# A nanobody against UPF0102 protein KC678_05415

Target, UPF0102 protein KC678_05415 from Candidatus Dojkabacteria bacterium: MDTRLQGGVFEYIACKYLQRKGYKLIQKNFYTKVGEIDLIFKDKDLTIFVEVKGLTKSFNNLLETVSKRKKKRLLATIYKWLLVNNKQDTFWRIDFLGIILKENKYIVTHIQNIDMNSI

Starting nanobody, numbered sequentially along the chain: QVQLQESGGGLVQAGDSLRLSCAASGRNISEFDMGWFRQAPGKEREFVAASPDDANSADSVKGRFTISRNNAKNTVYLQMNSLKPEDTAVYYCVALGVDLDEDEDENIVYIYWGQGTQVTVSS

Computed backbone of the complex, before any changes:
Amino acid sequence: MDTRLQGGVFEYIACKYLQRKGYKLIQKNFYTKVGEIDLIFKDKDLTIFVEVKGLTKSFNNLLETVSKRKKKRLLATIYKWLLVNNKQDTFWRIDFLGIILKENKYIVTHIQNIDMNSI
Amino acid sequence: QVQLQESGGGLVQAGDSLRLSCAASGRNISEFDMGWFRQAPGKEREFVAASPDDANSADSVKGRFTISRNNAKNTVYLQMNSLKPEDTAVYYCVALGVDLDEDEDENIVYIYWGQGTQVTVSS
Repeated sequence: MDTRLQGGVFEYIACKYLQRKGYKLIQKNFYTKVGEIDLIFKDKDLTIFVEVKGLTKSFNNLLETVSKRKKKRLLATIYKWLLVNNKQDTFWRIDFLGIILKENKYIVTHIQNIDMNSI
Repeated sequence: QVQLQESGGGLVQAGDSLRLSCAASGRNISEFDMGWFRQAPGKEREFVAASPDDANSADSVKGRFTISRNNAKNTVYLQMNSLKPEDTAVYYCVALGVDLDEDEDENIVYIYWGQGTQVTVSS
């Protein structure tokens, strides 16, 4: 499976999936010098930072695709976003969306509220 | 199953306007999140715009391209204004269906693509 040709499609799928769940899109693709955030949503007063990953294998590898170093870079990028947007006092969480192409359909696995403190 | 057929592409001059159409058959477009992607030679497909919200457009085309729909004709449109040579690409209509009645942790998404219509913008 050629994940390079489907990169933008995976973000589109993730965005529409989350919108269908009732979340509101705040921002796509926030970059800093140390990292990036794929999608940023809100659910009422909750800010949700979303990492999207296209997977070629089974669900069992989802958590292993987020290395400890990447988790630290993501957190630093989140704190930068919160600072720039004056949202330090708001509730937030990190979600992971794994997207697997099987046959002719996409399977979306949504893991909510990833605990970054147990790195 | 939904079938999508794009039309309205062609060769135009920079600064021109062009309207693409995407006629759907088999199922109603109201069942799907409709959108447009494009692919320039040697590049990945990139997002252009998604219905039902006109504000949902890629930054590179914001203010110039507008998506709209006519449910009675089962058709989605892409109005492209102030065209630039960088807009040269094959434009694809897309229909996305989300099946949320699966497992809580896993949900199925279906994507249906049109065949594409070529837009070439000369300087």

All structures here were modelled, so every effect on binding is a prediction rather than a measurement.

## CDR contacts with the target helix

The first candidate was E31Q+F32W+G35F+L100Y. In the binder's CDR1, E31 and F32 grazed target R20 and G35 grazed target Y12, while L100 in CDR3 rested against target Y17 and R20. The candidate scored far below the starting design, which remained the running best. No reliable pose emerged. Three new aromatic rings may have crowded the helix, but no single mutation could be blamed.

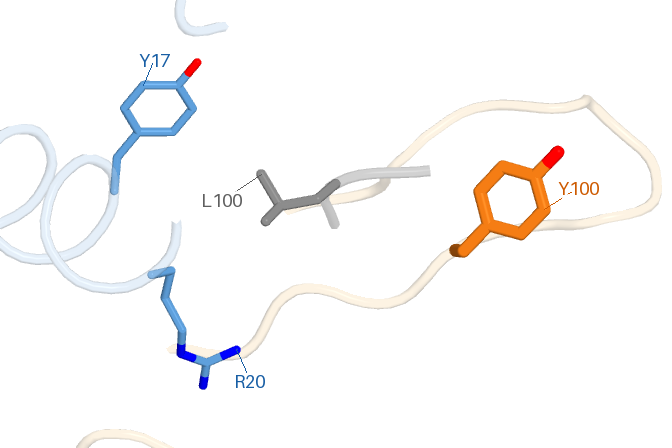
L100Y laid onto the earlier pose, with the old side chain in gray, the new one in orange and target Y17 and R20 in blue. Here and below, any dashes link polar atoms that lie close in one sampled model; the text goes by what most predictions agree on, which may be fewer bonds.

Next came N56Y+V98W+I111L. Binder N56 in CDR2 brushed target K16 and K28, while in CDR3, V98 lay against target R20 and I111 against target I13 and Y106. The modelled interaction got stronger, making this the running best. Y56 packed against target C15, W98 spread across target K16, Y17 and R20, and L111 kept its predecessor's partners. The larger rings probably covered more of the helix, though their contributions were not separated.

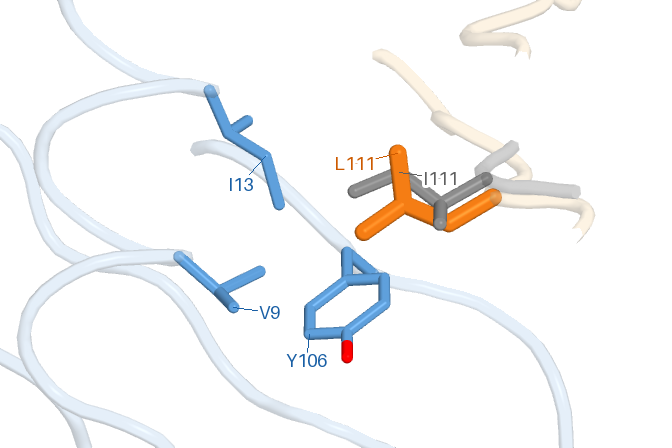
I111L beside target V9, I13 and Y106.

## CDR3 along the target strand

A50L+I108L+V109F+L111E altered binder A50, a CDR2 residue skimming target Y12 and K16, and three CDR3 positions. I108 touched target K105, V109 and L111 packed against target I13, and both also met target Y106, V109 through a backbone hydrogen bond. The modelled interface deteriorated sharply, and the mutations were dropped. No dependable pose was found. A charge in the nonpolar contact at 111 or excess bulk at 109 could have been responsible.

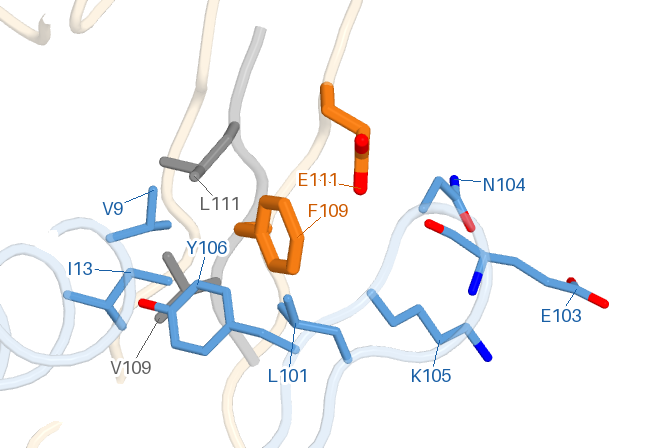
V109F and L111E among target residues including I13, K105 and Y106.

E104G removed a CDR3 side chain that had no lasting contact with the target. It was predicted to be advantageous and joined the running best. The glycine made no steady contact either, but its neighbours rearranged. Binder E106 traded target I107 for a salt bridge with target R20, binder I108 and Y110 reached target I107 and N104 respectively, and binder N107 stopped packing against target Y17. Added flexibility, or one less charge in an acidic loop, may have let CDR3 settle better.

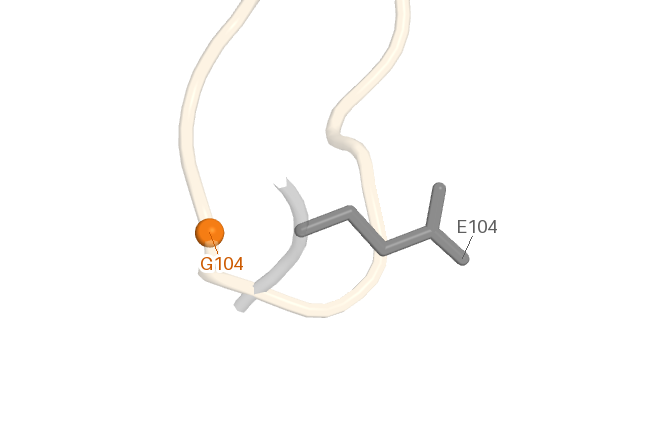
E104G with the old binder laid onto the new pose and no target residue close enough to draw.

P52A+L96F+D105S+N107A followed. Binder P52 in CDR2 and D105 in CDR3 had no stable partners, and L96 lay against target Y12, I13 and K16. N107 hydrogen-bonded to target Y17 and to the backbone of target V108. The modelled interface improved, and all four mutations were carried forward.

The pose shifted. Binder A52 and F96 packed against target Y12, while framework F37 and F47 left it. Binder D33 gained packing and a hydrogen bond with that tyrosine, plus a salt bridge to target K16. S105 bonded backbone to backbone with target H110, and A107 kept the V108 bond while resting on target Y17. The gain plausibly came from a closer fit around Y12 and longer pairing with the strand.

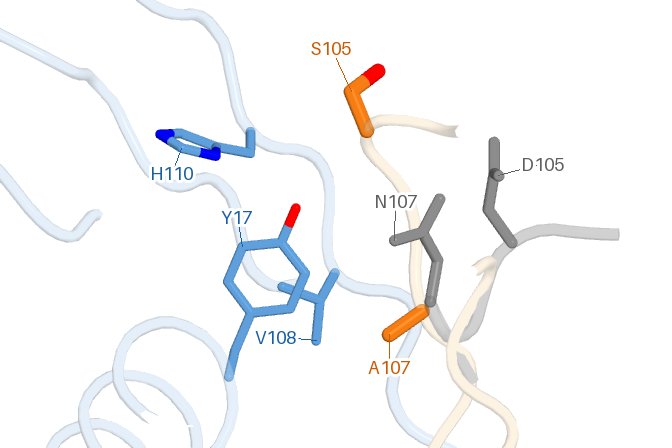
N107A and D105S with target Y17, V108 and H110.

## The surroundings of target Y12

In A52Y+Y56V+L100Y+V109W, every replaced binder residue had a partner: A52 met target Y12, Y56 covered target E11, Y12 and C15, L100 touched target Y17 and R20, and V109 paired with target Y106. This candidate scored far below the running best and was set aside. It had no trustworthy pose. Crowding at three sites and the loss of the ring at 56 were both possible causes.

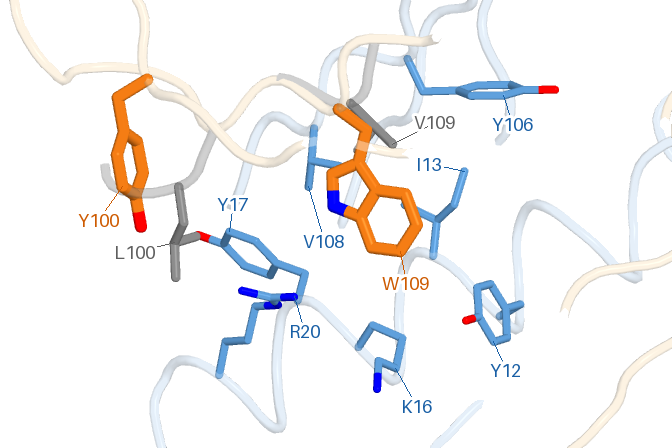
V109W and L100Y near target residues including I13, Y17, R20 and Y106.

D33E+Y56A+Y110G lengthened the CDR1 aspartate that held target Y12 and K16. It also removed two binder rings, Y56 from target E11, Y12 and C15, and Y110 from target K105. The combination was predicted to be severely damaging and was discarded. The model could not place the binder with confidence. Lost packing was a likely cause, and glutamate, despite its unchanged charge, may have been too long.

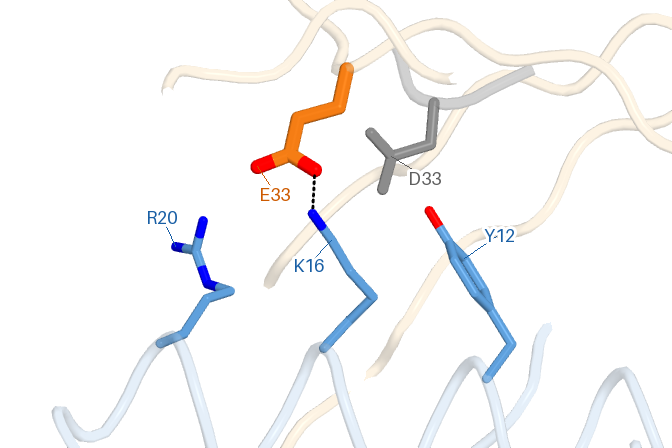
D33E beside target Y12, K16 and R20.

## The rim and CDR2

S57R+D59Y+S105N+Y110H involved lighter contacts. In CDR2, S57 grazed target G7 and D59 grazed target Q6 and G7. In CDR3, S105 held the backbone of target H110 and Y110 leaned on target K105. The set was predicted to be tolerated without real gain, so the running best stood. R57 and Y59 remained marginal. N105 kept the backbone bond and added packing on target H110 and a hydrogen bond to target Q112, but binder H110 only skimmed the target and binder E106 lost target T109. These differences may have cancelled or simply mattered little.

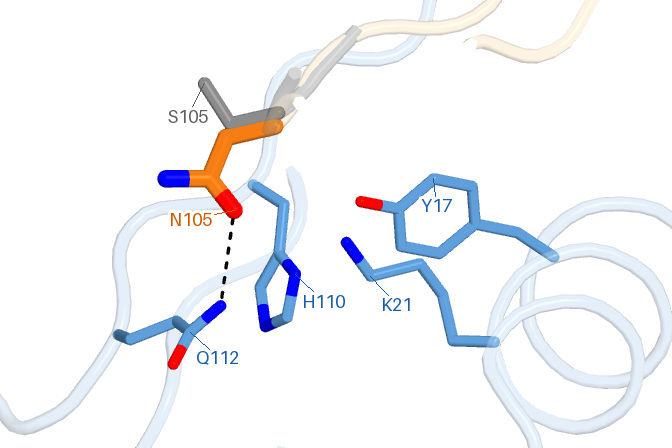
S105N near target Y17, K21, H110 and Q112.

Y56F took the hydroxyl off the binder ring lying against target E11, Y12 and C15. The modelled interaction was essentially unchanged, and tyrosine stayed. Phenylalanine kept all three partners, suggesting that the hydroxyl contributed little to this contact.

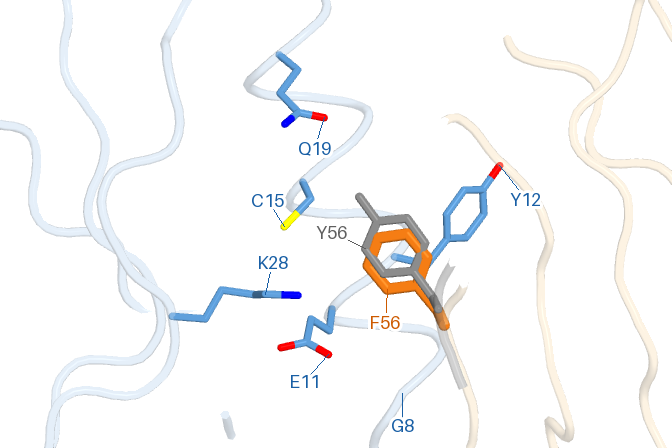
Y56F with target residues including E11, Y12 and C15.

## The helix face and the adjoining strand

S57Y+F96G+W98F+L100I changed binder S57, which brushed target G7, and three CDR3 residues on the helix. F96 packed against target Y12, W98 hydrogen-bonded to Y12 and covered it along with target I13, K16 and Y17, and L100 met target Y17 and R20. The modelled interaction got much weaker, and the candidate was rejected.

In the shifted pose, Y57 and G96 had no steady partners, F98 touched only target K16, Y17 and R20, and I100 kept only R20. Binder D33 lost target Y12, while framework F37 and F47 returned to it. Glycine offers no side chain and phenylalanine lacks tryptophan's hydrogen-bonding NH, so the enclosure around Y12 probably came apart.

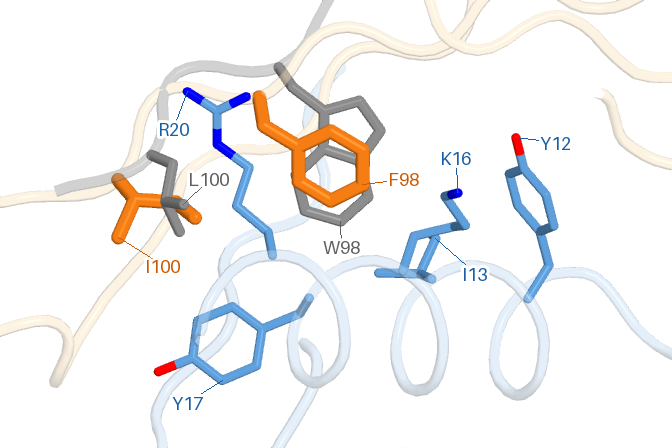
W98F and L100I with target Y12, I13, K16, Y17 and R20.

The next candidate was D33E+D54T+V109D+L111Y. Binder D33 held target Y12 and K16, and D54 in CDR2 lightly touched target Q19. V109 and L111 packed along the strand, with backbone bonds to target Y106 and N104 respectively. It scored far below the running best and was not kept. No credible pose remained. Aspartate at 109 would put charge into a nonpolar contact and favors strands less than valine, though the other mutations could also have contributed.

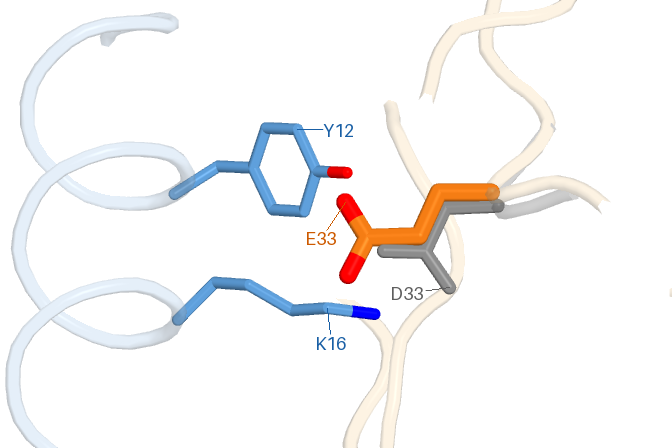
D33E laid onto the earlier pose beside target Y12 and K16.

E106S shortened a binder CDR3 side chain resting on target T109. The predicted effect was neutral, and glutamate was retained. Serine only brushed target Y17 and V108, so neither the T109 contact nor the charge seemed important in this pose.

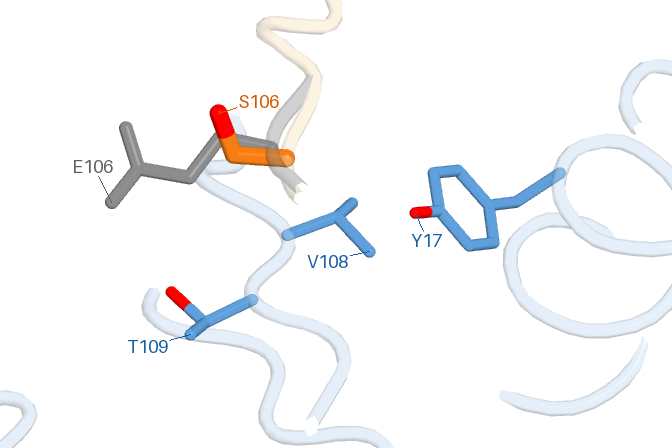
E106S near target Y17, V108 and T109.

D33L+D54T+V109L revisited binder D33 on target Y12 and K16, D54 near target Q19, and V109 on target Y106. The modelled interface deteriorated greatly, leaving the running best in place. L109 preserved the backbone bond and packed against target I13 and Y106, while T54 had no steady contact. L33 touched target Y12 and I13 but could form neither the side-chain hydrogen bond nor the salt bridge. The pose moved, with binder A50 leaving target Y12 and Y56 leaving target E11. Losing the polar anchor at 33 was the likeliest explanation, though it was not tested alone.

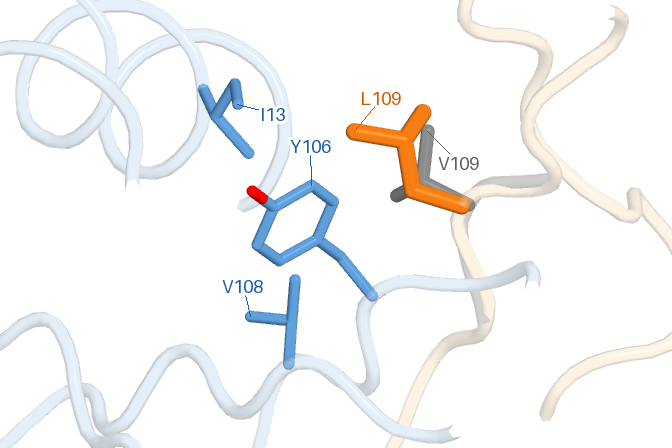
V109L with target I13, Y106 and V108.

D59A+L100I+L111I changed binder D59, which skimmed target Q6 and G7, and two CDR3 leucines: L100 on target Y17 and R20, and L111 on target N104 and Y106. The candidate was predicted to be highly damaging and was abandoned. A59 had no stable contact, and I100 lost Y17 and only grazed R20. I111 kept its backbone bond to N104 but packed only against Y106, and binder D33 stopped packing against target K16. Isoleucine branches closer to the backbone than leucine and may have fitted these sites less well.

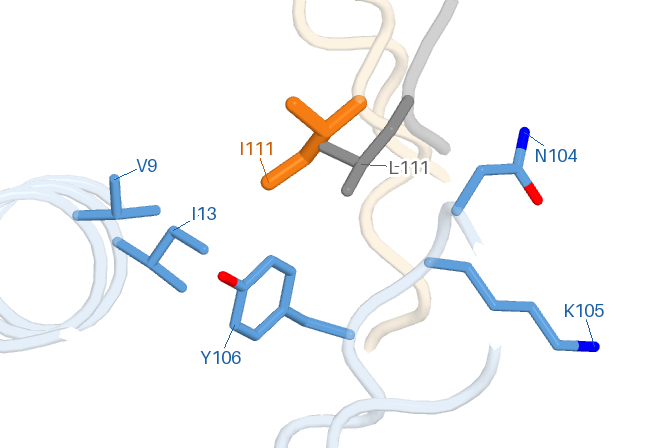
L111I among target V9, I13, N104, K105 and Y106.

A58G removed a CDR2 methyl group that brushed target G7. The candidate scored level with the running best and was not adopted. Glycine had no steady contact, suggesting that this peripheral touch added little.

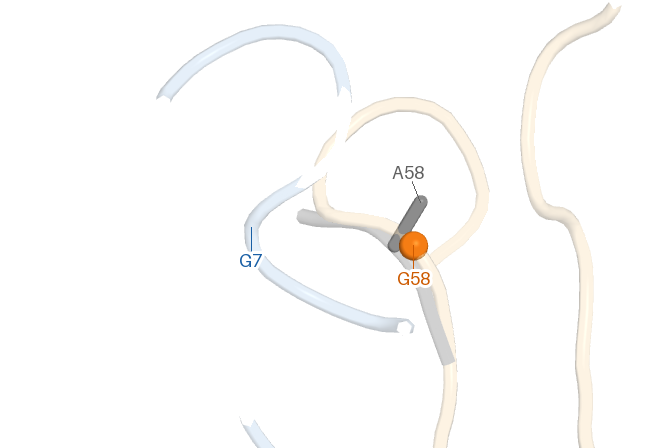
A58G beside target G7.

## What the target wants from a binder

The best design carried P52A+N56Y+L96F+V98W+E104G+D105S+N107A+I111L and scored far above the start, with a confidently predicted interface.

Final nanobody: QVQLQESGGGLVQAGDSLRLSCAASGRNISEFDMGWFRQAPGKEREFVAASADDAYSADSVKGRFTISRNNAKNTVYLQMNSLKPEDTAVYYCVAFGWDLDEDGSEAIVYLYWGQGTQVTVSS

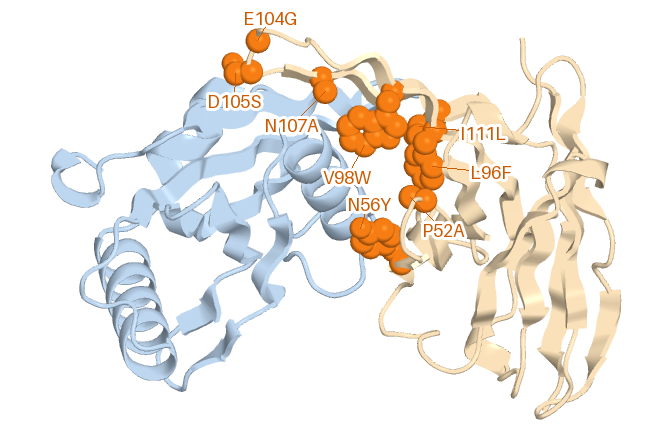
The final complex, with the target in pale blue, the binder in pale orange and side chains that differ from the start as orange spheres.

The predictions favor a binder that surrounds target Y12 and covers the helix through R20. That meant small residues at binder 50 and 52, tyrosine or phenylalanine at 56, phenylalanine at 96, tryptophan at 98 and leucine at 100. Aspartate at 33 supplied a hydrogen bond to target Y12 and a salt bridge to target K16.

They also favor CDR3 pairing with the target strand, through backbone bonds from binder 105, 107, 109 and 111 to target H110, V108, Y106 and N104. The best model had serine, alanine, valine and leucine at those positions. It also had glycine at binder 104, the only gain shown in isolation, whose backbone finally bonded to target K21. Binder 57 to 59, 105 and 106 appeared more permissive.

The predictions argue against replacing binder D33 or L100, removing the rings at 56 or 96, adding bulk at 50 or 52, and placing charge or large rings at 109 or 111. Each warning came from candidates with several mutations, so the individual costs remain uncertain.